Learning to choose mutations for an antibody against a bacterial surface

The target is copper amine oxidase-like protein from Paenibacillus, possibly a single domain of it.

Target sequence: MKNMILIGYMLGGIIGLTGNISDDSHLTLAATAPSTQEKQIYQLQTVNGISLYDNQSSVIEKKGEPALITEDPYIKGFEIYHYPGMNIIFSDGAVNFVEVLAGVDTFTIDGIPIPATVEAVKEALGEPDYVAEDGIVFQRNEALLKLFIDRDTQNLTSIHYYHISAA

The binder is an antibody Fv, with its heavy chain written HC and its light chain LC, each numbered sequentially along the sequence shown.

Starting binder: VH: EVQLVESGGSVVQPGRALRLSCAASGITISTGDMYWVRQAPGKGLEWLGVIKIYSGSTYYADSVKGRFTISRDNSKNTLYLQMNSLRIEDTAVYYCAKGLLQYIQYIGAMAVWGQGTTVTVSS VL: QSVLTQPRSVSGSPGQSVTISCTGTSSDGGNLNYVSWYQQHPGKAPKFMIYDTSKRPSGVPDRFSGSKSGNTASLIISGLQAEDEADYYCSSNAGSYTRVFGGGTQLTVL

Backbone model:
Amino acid sequence: MKNMILIGYMLGGIIGLTGNISDDSHLTLAATAPSTQEKQIYQLQTVNGISLYDNQSSVIEKKGEPALITEDPYIKGFEIYHYPGMNIIFSDGAVNFVEVLAGVDTFTIDGIPIPATVEAVKEALGEPDYVAEDGIVFQRNEALLKLFIDRDTQNLTSIHYYHISAA
Amino acid sequence: EVQLVESGGSVVQPGRALRLSCAASGITISTGDMYWVRQAPGKGLEWLGVIKIYSGSTYYADSVKGRFTISRDNSKNTLYLQMNSLRIEDTAVYYCAKGLLQYIQYIGAMAVWGQGTTVTVSS
Amino acid sequence: QSVLTQPRSVSGSPGQSVTISCTGTSSDGGNLNYVSWYQQHPGKAPKFMIYDTSKRPSGVPDRFSGSKSGNTASLIISGLQAEDEADYYCSSNAGSYTRVFGGGTQLTVL
């Protein structure tokens, strides 16, 4: 509950097209366009290649057979596919969330490798949209990426990727 | 088989300290929040505290705040309750409990329960 | 501090329905959030019956259901059976990450 009370910036990642324009030259941005760098706009369409709209068969097509399949003993319809460095939790056959485990070196957002650190994710996505007691959350459209952070060490302890309706 | 087993309950005098353990088997304590709950003889359940799965932060009921400390050792799959400055009113059966599979949303449900261990504080 | 009020006891006959209420009463407004229900037979540990107000964990019979209206949560037990005779506790948020139990309700099946 209280994880949702703290309000960060509602807008994620900032995209700037910047050119160094000198008043002396009055150069157009188009004439100097190669000198500008543009941050890639991440939409959180996939994490580790998994979409929030995948199901069990499409996950298997993408990732192969999981190392282990378990069912939650209490939450009806919850099934967990265990992969090296990642778990995928299904609710009634649809992806409920993707968990990137602690200790992995990298993961992908929209197919692009990102170091699995708070700093690297902030560099890619900008400032978090929400701050919670146990971490920080980035939102793009209806997709959320939550980074869980140990209070004492400040290390990343898990990353969850989920649809806002799952929250 | 999923199991939580509390141990360390004993008879102690007021003002003393005691440490309870909660050993888990068939489940991994790092997959959910962990709780301590007690029940005094003939009384209802009293929620004592929680240790959060990812942050490791702890939160306590006012009745025990400052005297009780929750910790865990994930490598031993064991939860602990350190009880200091024990009082006669701390006499109870002490239960540990594990929350549901970690949700992004805090639900506070205590899904798996141990059998309890008895602490008696008497002079 | 939040206080959850439950009736001390309720009773019903086999095959009938009973409702156990849980009402928030406190100086903090007594709001109910993420209500859960627990069954406890004498000498046994509590058993997980309902979470998130109305969700039933696997293995709990569907004659147990939960609801909430305003500041009162209800556990409804239909088709009462002898083994339903037990104490029942509600639980809700008391603070940001703290919980509280109701005082408990003793159900007798006559």

Every structure and every change in binding described here was computed, not measured in a laboratory. The starting binder is the first baseline, and each variant is compared with the baseline of its moment.

Before I put HC S55F and HC I104Y on the order sheet, tell me: do they hurt binding to the target? Yes, binding is predicted to suffer badly, and the baseline stays as it is. S55, in CDR-H2, hydrogen-bonds to the target's E133, packs against D134 and shares a backbone-to-backbone hydrogen bond with R151. I104, in CDR-H3, rests on the target's Y162. The model can't place the variant reliably, so its new contacts are unknown. One likely factor is that phenylalanine has no hydroxyl to offer E133, though the two edits can't be separated.

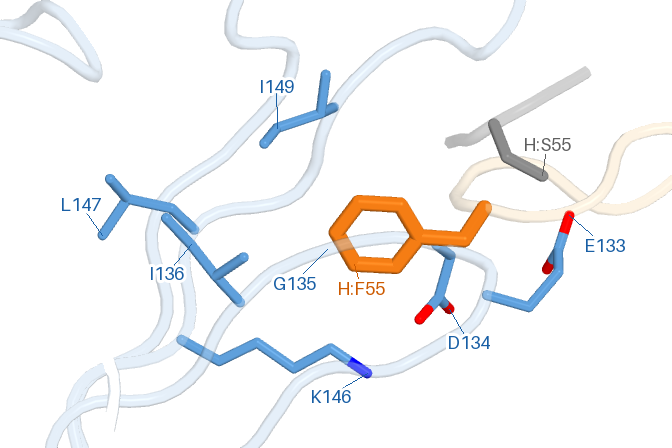
HC S55F laid onto the earlier design's pose, with the old side chain in gray, the new one in orange, and target residues including E133, D134 and I149 in blue. Here and below, any dashes link polar atoms that lie close in one sampled model; the description keeps to bonds found in a majority of the models.

Could you be kind and say whether, after LC Y51T and LC S96Q, the binder attaches to the target better than before? No, it is predicted to attach far less well, so neither edit is kept. In the baseline, the framework residue Y51 only grazes the target's I75, and S96, in CDR-L3, has no lasting contact with the target. No trustworthy pose comes out for the variant. Threonine does give up tyrosine's aromatic ring, but contacts this slight don't explain so large a drop.

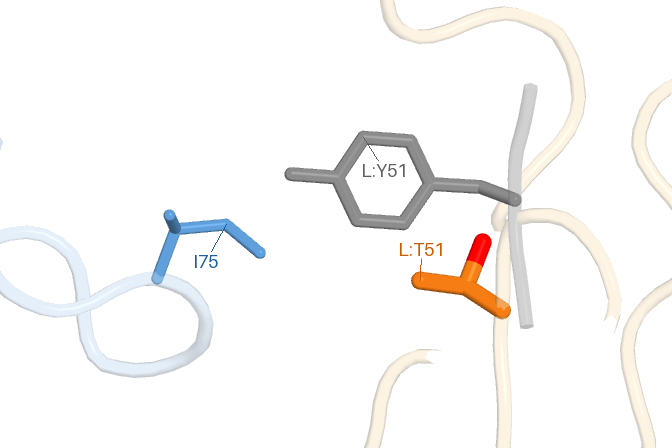
LC Y51T beside the target's I75.

Assuming a variant with HC Y54V and HC L100I were built, would it beat the baseline at binding the target? Probably not; it is predicted to fall far short, and the baseline is unchanged. Y54, in CDR-H2, does two jobs: it hydrogen-bonds to the target's E99 and H160, and it packs against F148, S158 and H160. L100, in CDR-H3, lies against Y74 and I75. The variant's own contacts can't be read with confidence. Valine has neither tyrosine's ring nor its hydroxyl, so it probably can't do either job. The leucine-to-isoleucine edit is milder, but its share is unknown.

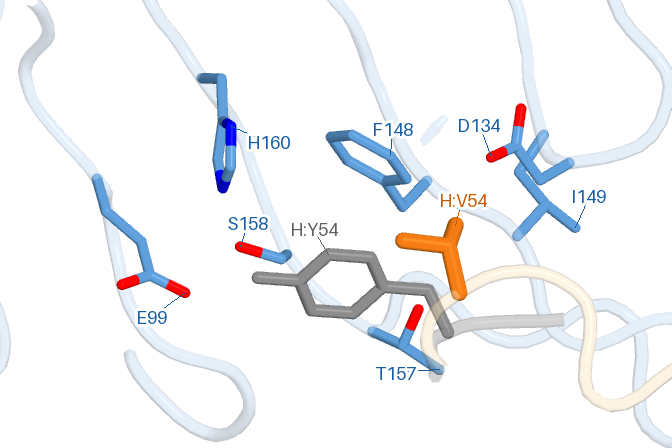
HC Y54V laid onto the earlier design's pose, with the target's E99, F148, S158 and H160 among the residues drawn.

Before I put HC S55A and HC Y106T on the order sheet, tell me: do they hurt binding? Yes, the prediction is a large loss, and both edits are dropped. S55 is again the residue that hydrogen-bonds to the target's E133, touches D134 and pairs through its backbone with R151. Y106, in CDR-H3, makes no steady contact with the target in this baseline. The model finds no dependable arrangement for the variant. Alanine is small enough to fit almost anywhere, but it lacks serine's hydroxyl, and losing that polar group may be part of the cost.

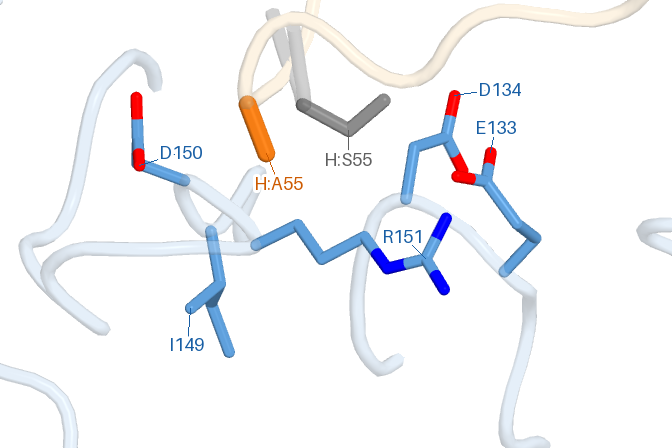
HC S55A laid onto the earlier design's pose, near the target's E133, D134 and R151.

Could you be kind and say whether HC S55D and LC Y97L make the binder attach better than before? No, the variant is predicted to attach much less well, and the baseline holds. S55 sits beside two acidic target residues, E133 and D134, while Y97, in CDR-L3, packs against E133 from the light chain. Again the variant gets no reliable pose. Aspartate would bring a negative charge to an already negative spot, so repulsion is a reasonable suspicion. Leucine also removes an aromatic ring near E133, and the pair can't be untangled.

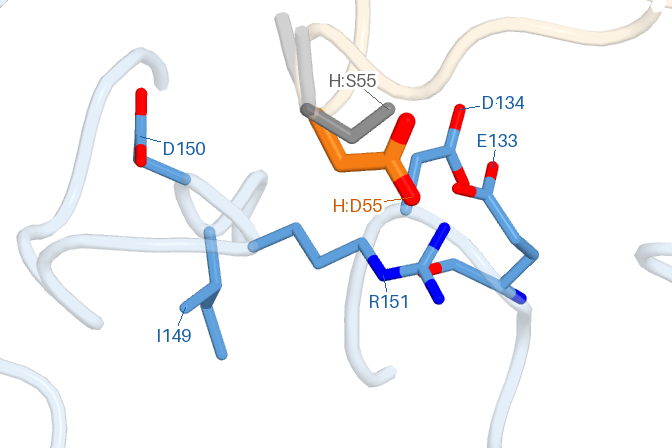
HC S55D laid onto the earlier design's pose, with the target's E133, D134 and R151 among the residues drawn.

Assuming a variant with HC Y54D and HC I104F were built, would it beat the baseline? Probably not; the prediction puts it far behind, and nothing is carried forward. The baseline's Y54 hydrogen-bonds to the target's E99 and H160 and packs on F148, S158 and H160, while I104 packs on Y162. Where the edited side chains would settle is uncertain. Aspartate is small and negatively charged, which looks like a poor match for a site that holds both the acidic E99 and an aromatic surface. The effect of I104F can't be judged separately.

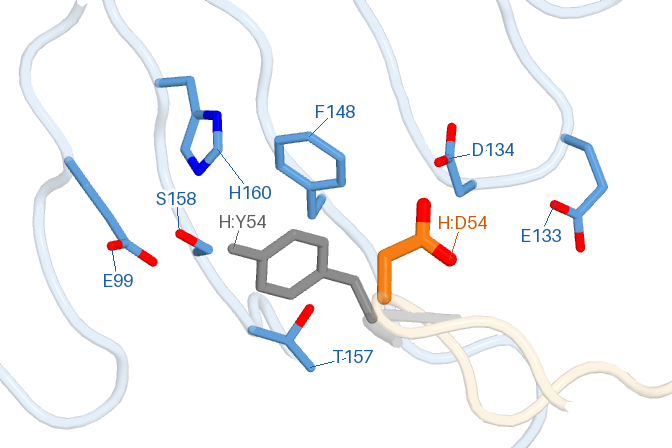
HC Y54D laid onto the earlier design's pose, with the target's E99, F148 and H160 among the residues drawn.

Before I put HC L100E and LC R56V on the order sheet, tell me: do they hurt binding to the target? Yes, binding is predicted to suffer heavily, and the baseline remains. L100 packs on the target's Y74 and I75. R56, in CDR-L2, sits close to K76, which has the same positive charge. In the variant the binder takes up a different pose: E100 lies near D72, another acid, and V56 has only a light touch on K76. Swapping a greasy contact for a like-charge neighbor probably contributes to the loss. Removing the arginine's clash of charge doesn't rescue the pair.

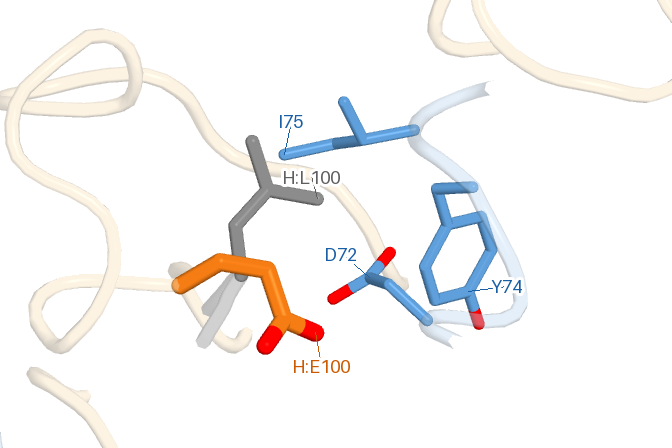
HC L100E with the target's D72, Y74 and I75.

Could you be kind and say whether, after HC S55V and LC Y34K, the binder attaches better than before? No, it is predicted to attach far less well, and the baseline stands. S55 has the contacts already described, with the target's E133, D134 and R151. Y34, in CDR-L1, has no steady partner on the target here. The variant's placement is too uncertain to read. Valine's side chain can't hydrogen-bond, so the link to E133 is probably missed. What lysine does at position 34 can't be told from this pair.

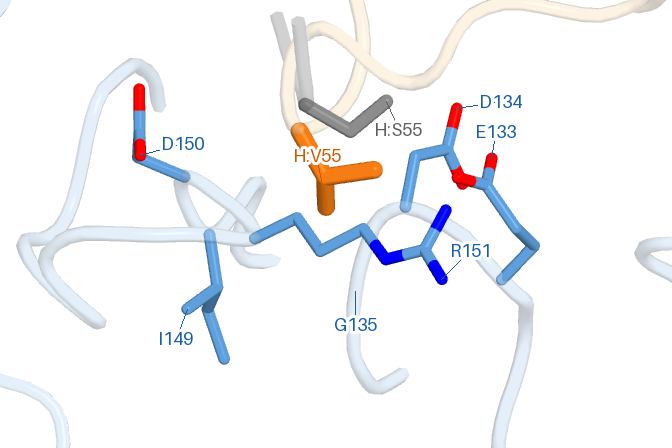
HC S55V laid onto the earlier design's pose, with the target's E133, D134 and R151 among the residues drawn.

Assuming a variant with LC P57V and LC Y97W were built, would it beat the baseline at binding the target? Probably not; it is predicted to come out far worse, and both edits are left behind. P57, in CDR-L2, packs on the target's Y74, and Y97 packs on E133. There is no dependable pose for the variant. Valine is still nonpolar and tryptophan is still aromatic, so the character of each side chain is broadly kept. The contacts don't explain the size of the drop.

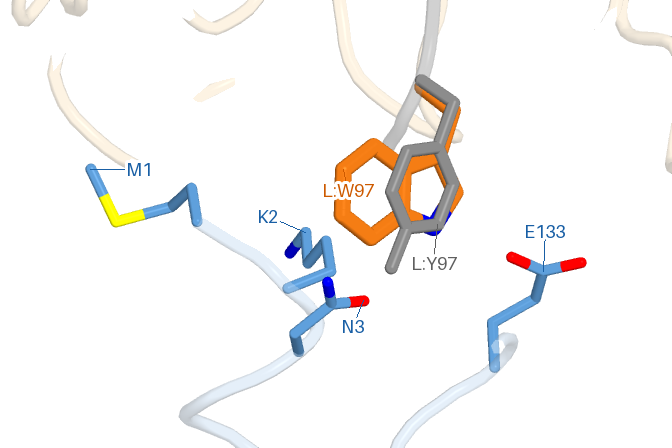
LC Y97W laid onto the earlier design's pose, with the target's E133 and N3 among the residues drawn.

Before I put LC N31D and LC N93E on the order sheet, tell me: do they hurt binding? No, they are predicted to help, by a clear margin, and both edits join the baseline. Neither asparagine, N31 in CDR-L1 or N93 in CDR-L3, has a steady contact with the target beforehand. Afterward E93 hydrogen-bonds to the target's H26, while D31 still touches nothing lasting. The pose also shifts, so that HC I104 packs on F97 and A166 and HC Y106 packs on H26. An acid facing a histidine is a sensible polar match and may help, but the gain belongs to the pair.

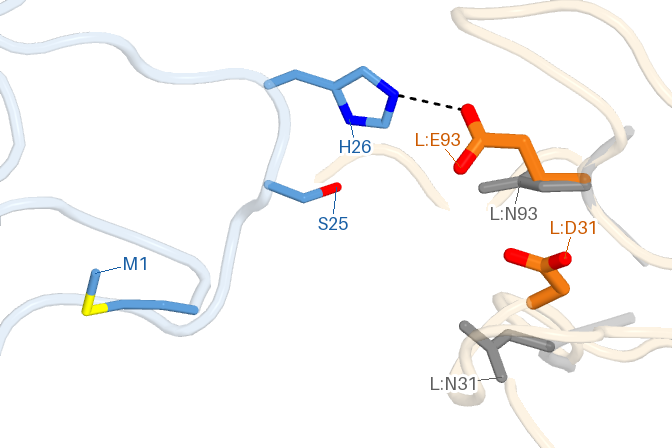
LC N93E and LC N31D near the target's M1, S25 and H26.

Could you be kind and say whether HC Y54W and HC S55R let the binder attach better than this new baseline? No, the variant is predicted to attach far less well, and the baseline is kept. Y54 now hydrogen-bonds to the target's E99 and H160 and packs on F148, T157, S158 and H160. Its neighbor S55 still holds E133, D134 and R151. No reliable pose emerges for the variant. Both new side chains are larger than the ones they replace, so crowding is plausible. Arginine's positive charge beside E133 and D134 isn't enough to save this pair.

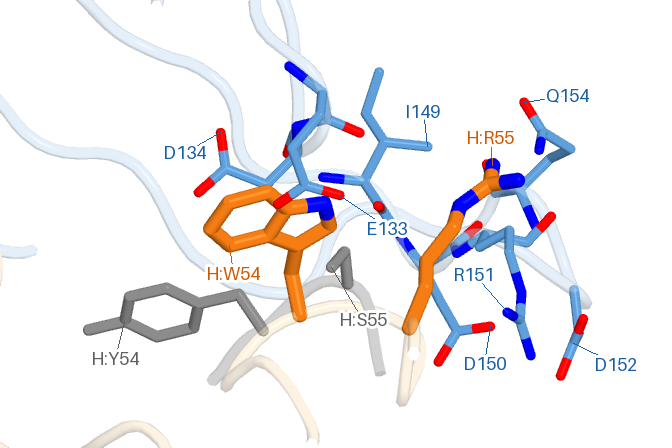
HC Y54W and HC S55R laid onto the earlier design's pose, with the target's E133, D134 and R151 among the residues drawn.

Assuming a variant with HC K52R and HC Y103F were built, would it beat the baseline? Most likely, yes; it is predicted to bind better, and both edits are carried forward. K52, in CDR-H2, hardly meets the target's E133, whereas R52 forms salt bridges with both E133 and D134. In CDR-H3, Y103 packs on F78 and F97, and F103 keeps those contacts and adds I75. Opposite charges on one side and a fully nonpolar ring among greasy residues on the other both suit their surroundings, though the two contributions aren't separated.

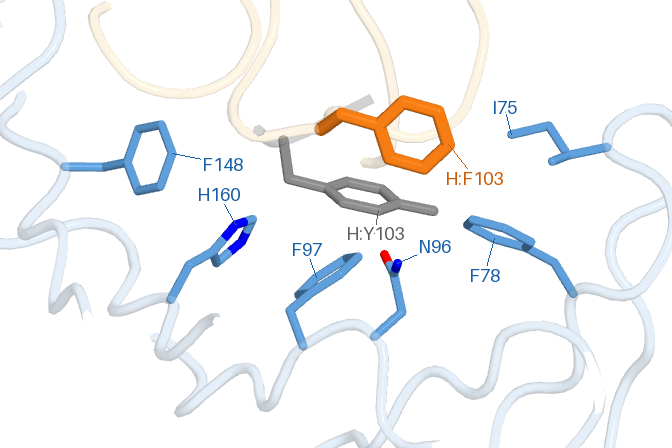
HC Y103F with the target's I75, F78 and F97 among the residues drawn.

Before I put HC Q102K and LC P57M on the order sheet, tell me: do they hurt binding to the target? Yes, a severe loss is predicted, and the baseline keeps Q102 and P57. Q102, in CDR-H3, lightly touches the target's F97, D134, F148 and H160, while P57 packs on Y74. In the variant K102 lies against I75 and F78, and M57 moves to I75. The pose shifts, HC V2 gains Y74 and HC Y59 packs on E133. But HC S55 and HC S57 lose their hydrogen bonds to E133, and the backbone of HC Y54 loses its hydrogen bond to T157. Those lost polar contacts probably outweigh the gains.

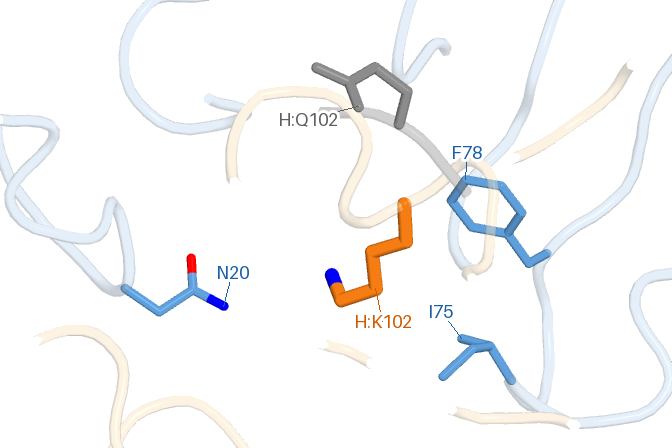
HC Q102K with the target's N20, I75 and F78, the old binder laid onto the new pose.

Could you be kind and say whether, after HC I53R and HC Y106N, the binder attaches better than before? No, about as before, according to the prediction, so the baseline isn't replaced. I53, in CDR-H2, has no steady contact with the target, and R53 gains a salt bridge with E99. Y106 packs on H26, and N106 loses that contact. Elsewhere HC Y59 packs on E133 and HC F103 on Y162, while HC I104 lets go of Y162 and LC Y34 of H26. The new charge pairing may simply be offset by the lost packing.

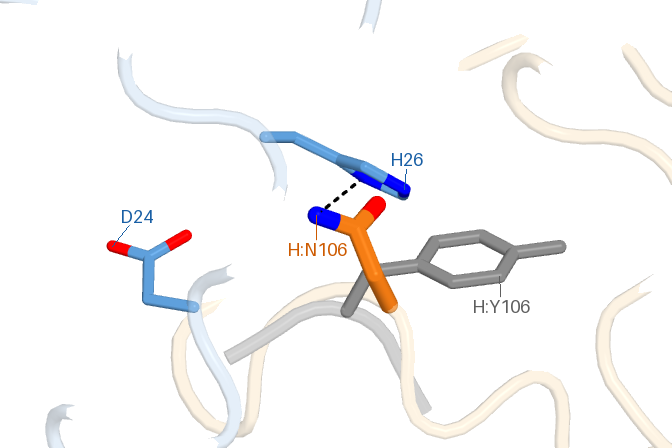
HC Y106N near the target's D24 and H26.

The best design overall is therefore the starting binder with four edits: LC N31D, LC N93E, HC K52R and HC Y103F. It is predicted to bind far better than the start, and its modelled interface is a confident one.

Final binder: VH: EVQLVESGGSVVQPGRALRLSCAASGITISTGDMYWVRQAPGKGLEWLGVIRIYSGSTYYADSVKGRFTISRDNSKNTLYLQMNSLRIEDTAVYYCAKGLLQFIQYIGAMAVWGQGTTVTVSS VL: QSVLTQPRSVSGSPGQSVTISCTGTSSDGGDLNYVSWYQQHPGKAPKFMIYDTSKRPSGVPDRFSGSKSGNTASLIISGLQAEDEADYYCSSEAGSYTRVFGGGTQLTVL

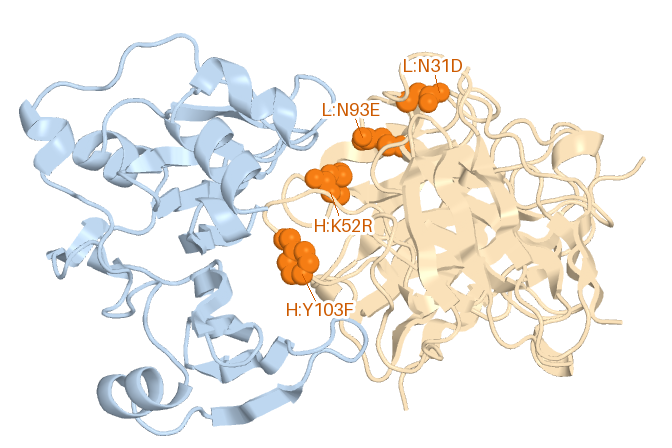
The whole final complex, with the target in pale blue, the binder in pale orange, and the side chains that differ from the start as orange spheres.

So what does this target want from a binder, as far as the predictions go? Around the acidic pair E133 and D134, they favor a positive side chain at HC 52 and small, hydroxyl-bearing serines at HC 55 and HC 57. Every replacement tried at HC 55 (F, A, D, V and R) came out far worse, though always with a second edit. HC 54 appears to want tyrosine, which combines an aromatic ring with hydrogen bonds to E99 and H160; V, D and W all fared badly, again in pairs.

Against Y74, I75, F78 and F97, nonpolar side chains look best: leucine at HC 100 and phenylalanine at HC 103. An acid at HC 100 is best avoided, since it can land near D72. LC P57 packs on Y74, and both pairs that changed it lost heavily. Near H26, a glutamate at LC 93 looks useful, while the value of aspartate at LC 31 is unresolved.

The broader habit to learn is to match charge and polarity locally, and then check whether the rest of the interface survives. A new contact is predicted to help little if the pose gives up established ones to get it.